# Side-chain swaps in a minibinder against ribose 5-phosphate isomerase B

The binder covers a largely polar surface of bacterial ribose 5-phosphate isomerase B, where loops and neighboring helices present acidic side chains, asparagines and exposed backbone beside a small hydrophobic patch.

Target sequence: MIFIASDHAGLNIKRVATKYCKEHNIEFKDLGVHVSDSVDYPDMAETLCQEMLKDIDNSIGILICGSGIGMSIAANRHRAIRAALCFDPYTAAVARKHNNANVLCLGERVIGVGVAEAVIEVFLNEAFEGDRHTIRVEKLTNIKD

Starting binder, a helical miniprotein of 94 residues: QPPSFSAAVKANIALQNFSSARSLRAQYEKYKAAGGFRAYAKLLAKRLKGFTRSAFRILERELRRASRSKKFSRDERRFFRAALRKVKRLRRAR

Backbone model:
Amino acid sequence: MIFIASDHAGLNIKRVATKYCKEHNIEFKDLGVHVSDSVDYPDMAETLCQEMLKDIDNSIGILICGSGIGMSIAANRHRAIRAALCFDPYTAAVARKHNNANVLCLGERVIGVGVAEAVIEVFLNEAFEGDRHTIRVEKLTNIKD
Amino acid sequence: QPPSFSAAVKANIALQNFSSARSLRAQYEKYKAAGGFRAYAKLLAKRLKGFTRSAFRILERELRRASRSKKFSRDERRFFRAALRKVKRLRRAR
């Protein structure tokens, strides 16, 4: 399942993401924000993360806010979540291939909608390569407090 | 023929089930809960339906690595070898 969420600052890129999924017959859930809601970005990130955690191995998330930074910080509070703030097709590709990122974070005030569409396409279509990267991701996961 | 975007995205999501020690152990637990490898293999075949050639290559590599890793018990490694053989058969059978 693809979960998509934003605060009010990320509505345009959220629409780009939902349109991409619709046009390519990709199942998704838009978790908000919706027009009538009032939401803070940490609460929206937590809502998306909790949906993913119900079936983490079958979930991908997309979180959008003004800069994407807050969404990334909030989502990365969860050990099972690897949120990557991406800016271009290269960072999206590496986040998937090397880091096994399962949440894409985007900043609506940082990148244009055309770049956002390219980033979403790459993130959703690139596979984790495994191999030497599996060990590195396991080290990341096992970092002790 | 290149796979459709929907098929590639589905394959990438399904690969998450085999991309870490935790997810691989979860597959071993699913095998035990299914009551044997024959039952697990049916579930695996259904999950891998529509996998791309590249997704199969990644899955086979991860299973091979896990089957040789001392992080896993002898029984877990035996399961990963059996799963690897099944995955190869599914790839070859179209």
């Amino acid at each position: 399942m693809i979960f998509i969420a934003s605060d009010h600052a990320g509505l345009n890129i959220k629409r780009v993401a939902t349109k991409y999924c619709k046009e390519h017959n990709i199942e998704f859930k838009d978790l908000g924000v919706h027009v009538s809601d009032s939401v803070d970005y940490p609460d929206m990130a937590e809502t998306l993360c909790q949906e993913m955690l119900k079936d983490i191995d079958n979930s991908i998330g997309i979180l959008i806010c003004g800069s994407g930074i807050g969404m990334s910080i909030a989502a990365n509070r969860h050990r099972a979540i690897r949120a990557a703030l991406c800016f271009d097709p290269y960072t999206a590709a590496v986040a998937r291939k090397h880091n096994n990122a399962n949440v894409l974070c985007l900043g609506e005030r940082v990148i244009g909608v055309g770049v956002a569409e390219a980033v979403i396409e790459v993130f959703l279509n690139e596979a984790f390569e495994g191999d030497r990267h599996t060990i590195r991701v396991e080290k990341l996961t096992n970092i002790k407090d | 023929q290149p796979p459709s975007f929907s098929a590639a995205v589905k394959a990438n999501i399904a690969l998450q089930n085999f991309s870490s020690a935790r997810s691989l152990r979860a597959q071993y637990e699913k095998y035990k809960a299914a009551g044997g490898f024959r039952a697990y293999a049916k579930l695996l075949a259904k999950r891998l339906k529509g996998f791309t050639r590249s997704a199969f290559r990644i899955l086979e590599r991860e299973l091979r690595r896990a089957s040789r890793s001392k992080k896993f018990s002898r029984d877990e490694r035996r399961f990963f070898r059996a799963a690897l053989r099944k995955v190869k058969r599914l790839r070859r059978a179209r």

All structures and binding effects here are computed estimates, and only experiments could confirm them. Each candidate makes one swap in the incumbent, the best design so far, and is compared with it.

## Val9→Lys

Binder Val9, in helix 1, rests against target Ile26 and Leu124. Lysine here is predicted to be damaging. The candidate has no reliable modelled pose, but a likely cost is placing a charge against hydrophobic side chains that cannot compensate for it.

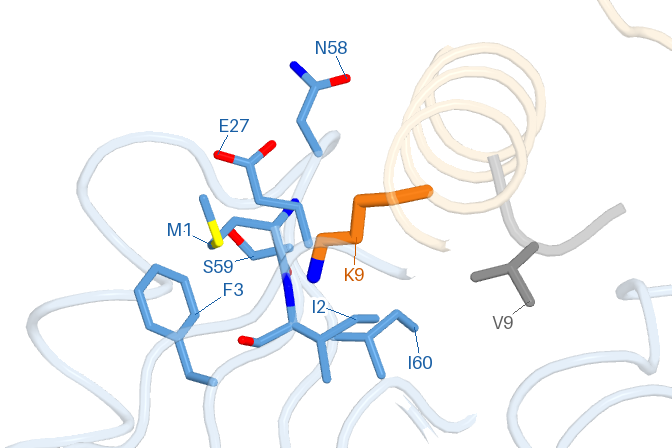
Val9→Lys laid onto the earlier design's pose, with the old side chain gray, the new one orange, and target residues including Ile2, Asn58 and Ile60 blue. Dashes in these pictures mark polar contacts in a single prediction; the description keeps to bonds found in a majority of the models.

## Ile13→Tyr

One turn along helix 1, binder Ile13 sits against target Asn58 and Ile60. The swap is predicted to impair binding. The new contacts are uncertain, though tyrosine's large ring may not fit the space that isoleucine occupies.

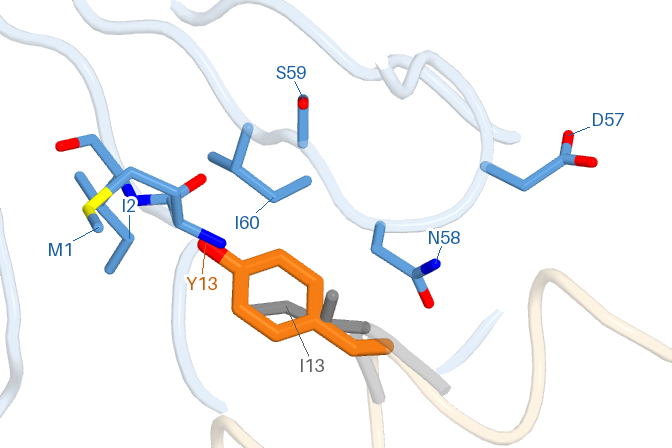
Ile13→Tyr with target Ile2, Asn58, Ile60 and their neighbors.

## Arg65→Tyr

Binder Arg65, in helix 4, lies against target Asp131. The predicted effect of tyrosine is negative. No dependable pose emerges, but a rigid, neutral ring plausibly suits this acidic spot less well than a flexible, positive side chain.

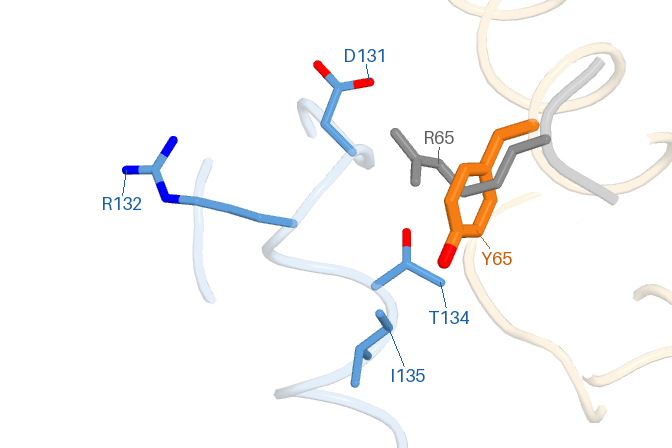
Arg65→Tyr with target Asp131, Arg132, Thr134 and Ile135.

## Ala21→Lys

Binder Ala21, in helix 2, hydrogen-bonds through its own backbone to target Glu138. The swap is computed to be unfavorable, and the lysine cannot be placed with confidence. Although its charge complements glutamate, the longer side chain may obstruct the close approach that a backbone bond needs.

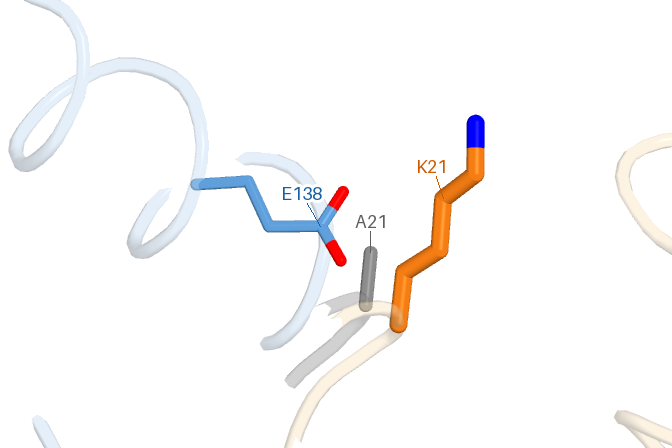
Ala21→Lys with target Glu138.

## Ile13→Leu

This candidate replaces binder Ile13, still against target Asn58 and Ile60, with its isomer. Leucine is predicted to destabilize the complex, and its contacts are unresolved. Together with the tyrosine result, this suggests that the site depends on isoleucine's particular branching as well as its hydrophobicity.

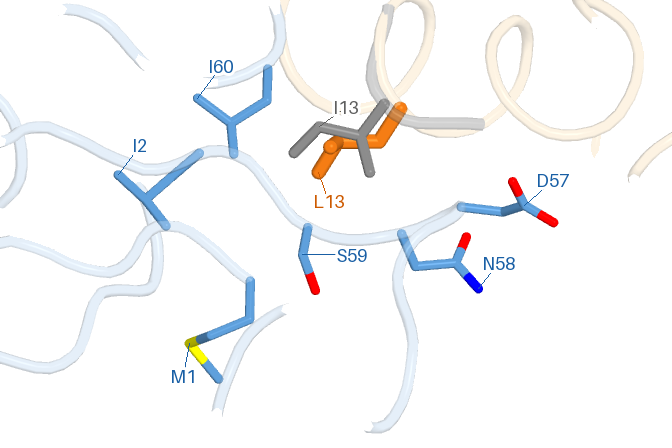
Ile13→Leu with target residues including Ile2, Asn58 and Ile60.

## Arg61→Met

In helix 4, binder Arg61 hydrogen-bonds to the backbone of target Glu129 and leans on target Asp131. Methionine is predicted to be damaging, so the starting design remains the incumbent. There is no trustworthy pose to inspect, but removing a positive charge beside an acidic loop is a plausible cause.

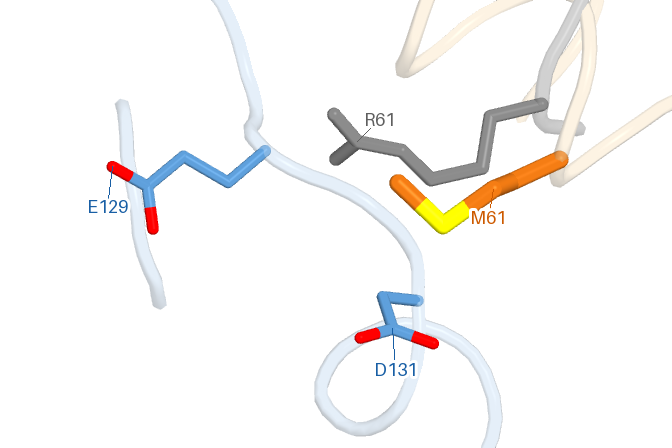
Arg61→Met with target Glu129 and Asp131.

## Ser54→Lys

Binder Ser54, also in helix 4, makes no consistent contact with the target. Lysine is predicted to improve binding, and this candidate becomes the incumbent. The new side chain forms a salt bridge with target Glu126. Its length and charge probably let it engage a carboxylate beyond serine's reach.

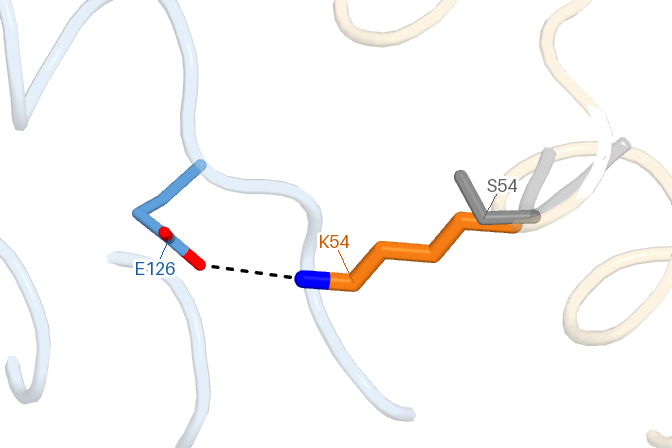
Ser54→Lys with target Glu126.

## Arg61→Lys

In the new incumbent, binder Arg61 still bonds to the backbone of target Glu129. Lysine is predicted to be tolerated, with no clear gain, so arginine stays.

The lysine has no persistent target partner, while binder Gln16 gains a hydrogen bond to the backbone of target Asp57. Positive charge may matter more here than arginine's specific bond, which would fit the methionine result, although that swap is made in a different incumbent.

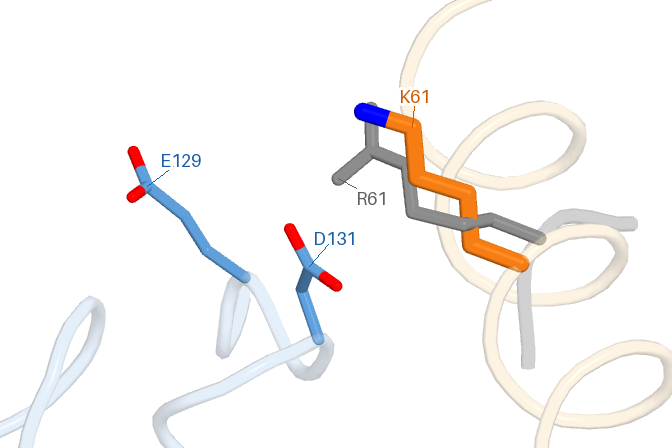
Arg61→Lys with target Glu129 and Asp131.

## Ala55→His

Binder Ala55, in helix 4, has no regular partner on the target. Histidine is predicted to be advantageous and is carried forward alongside binder Lys54.

The ring only grazes target Ala127. Elsewhere, binder Gln16 gains a bond to the backbone of target Asp57, while losing its packing against that residue and its bond to the backbone of target Ser59. Binder Ile13 also loses contact with target Ile2. These mixed changes do not readily explain the improvement.

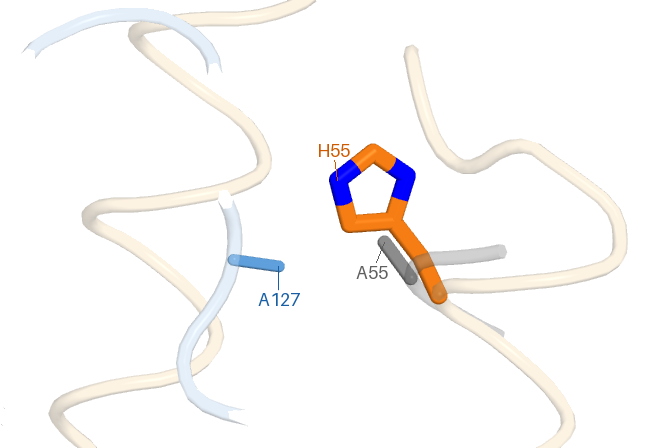
Ala55→His with target Ala127.

## Lys71→Glu

Binder Lys71, in a loop, forms a salt bridge with target Glu138 in the starting design but has no lasting contact in the incumbent. The predicted effect of reversing its charge is neutral, and lysine is retained. Glutamate likewise finds no partner, while binder Phe5 picks up contact with target Glu121. This loop position appears to contribute little.

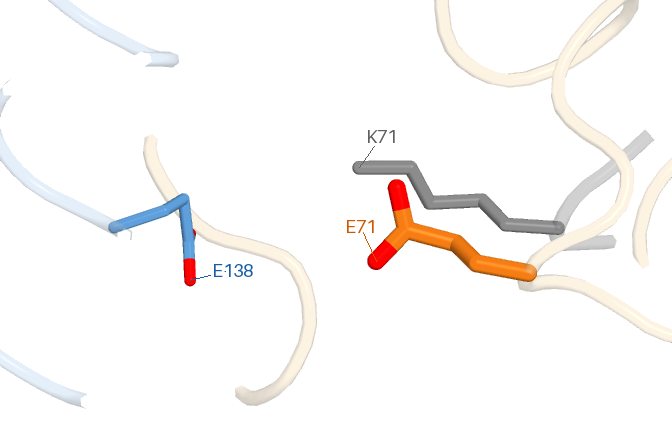
Lys71→Glu with target Glu138.

## Arg47→Thr

From helix 3, binder Arg47 hydrogen-bonds to target Asn58. Threonine is predicted to be tolerated, leaving the incumbent unchanged. That bond disappears, but binder Ile13 regains contact with target Ile2, and binder Gln16 again meets target Asp57 and the Ser59 backbone. The arginine bond may be dispensable, or these contacts may offset its loss.

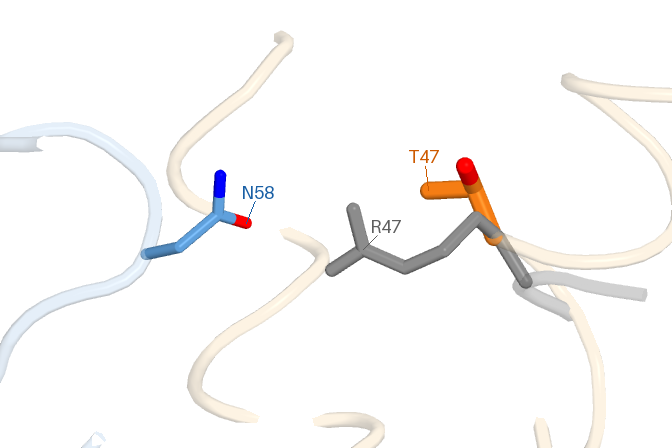
Arg47→Thr with target Asn58.

## Arg47→Gln

Here an amide side chain replaces binder Arg47, the hydrogen-bond partner of target Asn58. The swap is computed to be neutral and is not kept. Glutamine does not hold on to the target, while binder Gln16 recovers its bond to the backbone of target Ser59. Both replacements thus suggest that the arginine bond is not essential.

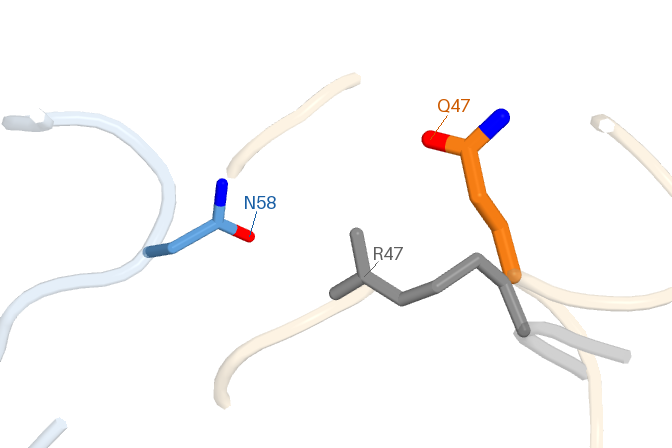
Arg47→Gln with target Asn58.

## Asn17→Gln

Binder Asn17, in helix 1, also hydrogen-bonds to target Asn58. Lengthening it by a methylene group is predicted to impair binding, so asparagine stays.

Glutamine keeps that bond, lies against target Asp57 and bonds to its backbone, and binder Phe5 gains contact with target Glu121. The added contacts do not account for the result. Holding a longer, more flexible side chain in place may cost more than they return.

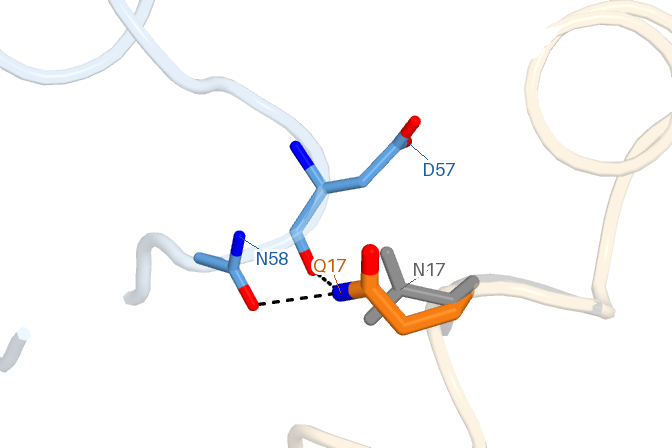
Asn17→Gln with target Asp57 and Asn58.

## Ala8→Ile

Binder Ala8, in helix 1, just brushes target Asn125. Isoleucine is predicted to stabilize the complex and joins Lys54 and His55 in the incumbent. It now nestles against target Asn125, and binder Gln16 regains its bond to the backbone of target Ser59. The larger side chain probably fills space that alanine leaves open.

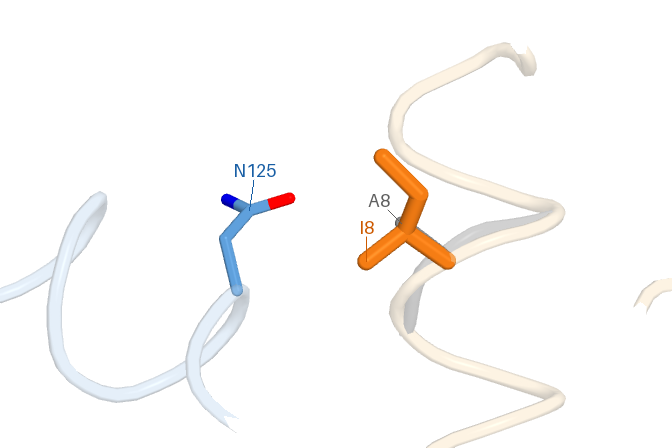
Ala8→Ile with target Asn125.

## Gln16→Arg

Binder Gln16, in helix 1, now hydrogen-bonds to the backbones of target Asp57 and Ser59. Arginine is predicted to be severely damaging, and the incumbent stands. It bonds to the same backbones, so the contacts leave this large loss unexplained. Its bulky, charged tip may be costly to accommodate and strip of water where a neutral amide fits.

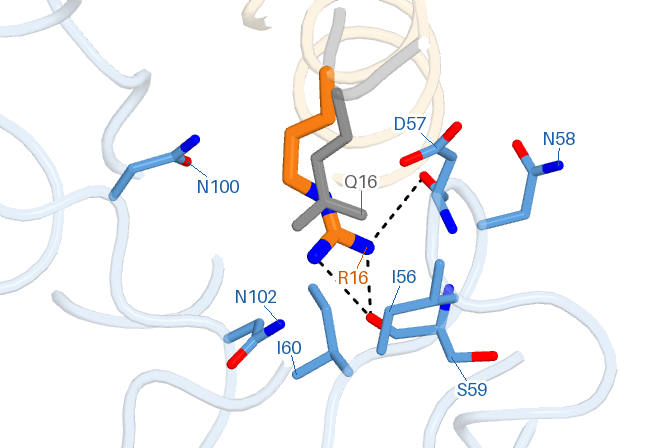
Gln16→Arg with target Ile56 through Ile60, Asn100 and Asn102.

## Phe5→Ala

Near the start of helix 1, binder Phe5 lies against target His24 and Asn125. Alanine is computed to be favorable and is carried forward. It keeps the His24 contact and gives up Asn125, which does not itself explain a gain. With binder Ile8 now covering target Asn125, the phenyl ring may be redundant or crowded, but the swap is not tested without Ile8.

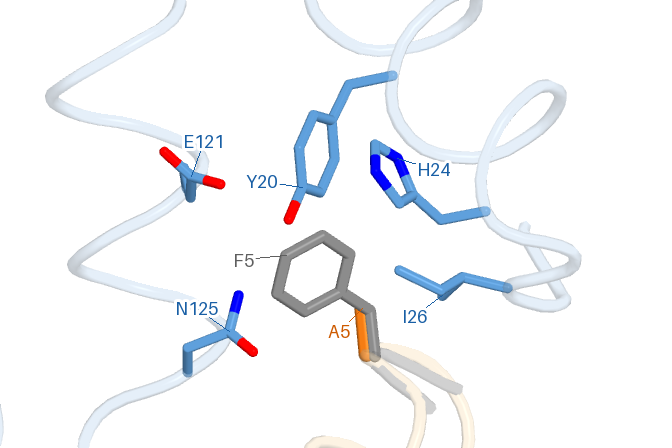
Phe5→Ala with target Tyr20, His24, Ile26, Glu121 and Asn125.

## Phe5→Ala + Ala8→Ile + Ser54→Lys + Ala55→His

The best design overall carries these four swaps. Together they are predicted to improve binding greatly over the start, and the interface is modelled with confidence.

Final binder: QPPSASAIVKANIALQNFSSARSLRAQYEKYKAAGGFRAYAKLLAKRLKGFTRKHFRILERELRRASRSKKFSRDERRFFRAALRKVKRLRRAR

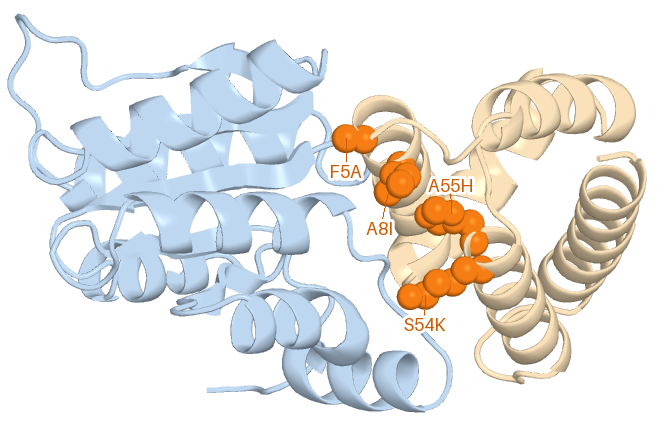
The whole final complex, with the target pale blue, the binder pale orange and the side chains that differ from the start as orange spheres.

## What this target wants from a binder

The predictions favor a closely fitted helix 1. Binder Val9 suits the hydrophobic patch at target Ile26 and Leu124, and binder Ile13 suits target Asn58 and Ile60. Neutral amides serve the loops: binder Gln16 bonds to the target backbone at Asp57 and Ser59, and binder Asn17 to target Asn58. Binder Asn12 bonds to the target backbone from Leu124 to Glu126, though no swap tests it. Near target His24 and Asn125, the preferred binder pairing is a small Ala5 with a larger Ile8.

Along helix 4, the predictions favor positive side chains facing the target's acidic stretch: binder Lys54 for target Glu126, arginine or lysine at binder position 61, and arginine over tyrosine at 65. Binder His55 is also favored, for unclear reasons. Binder positions 47 and 71 accept the replacements tried.

The binder swaps to avoid, by these predictions, are arginine at 16 above all, then lysine at 9 or 21, leucine or tyrosine at 13, glutamine at 17, and the uncharged replacements tried at 61 and 65. Size, shape and well-placed charge appear to be better guides than added contacts alone.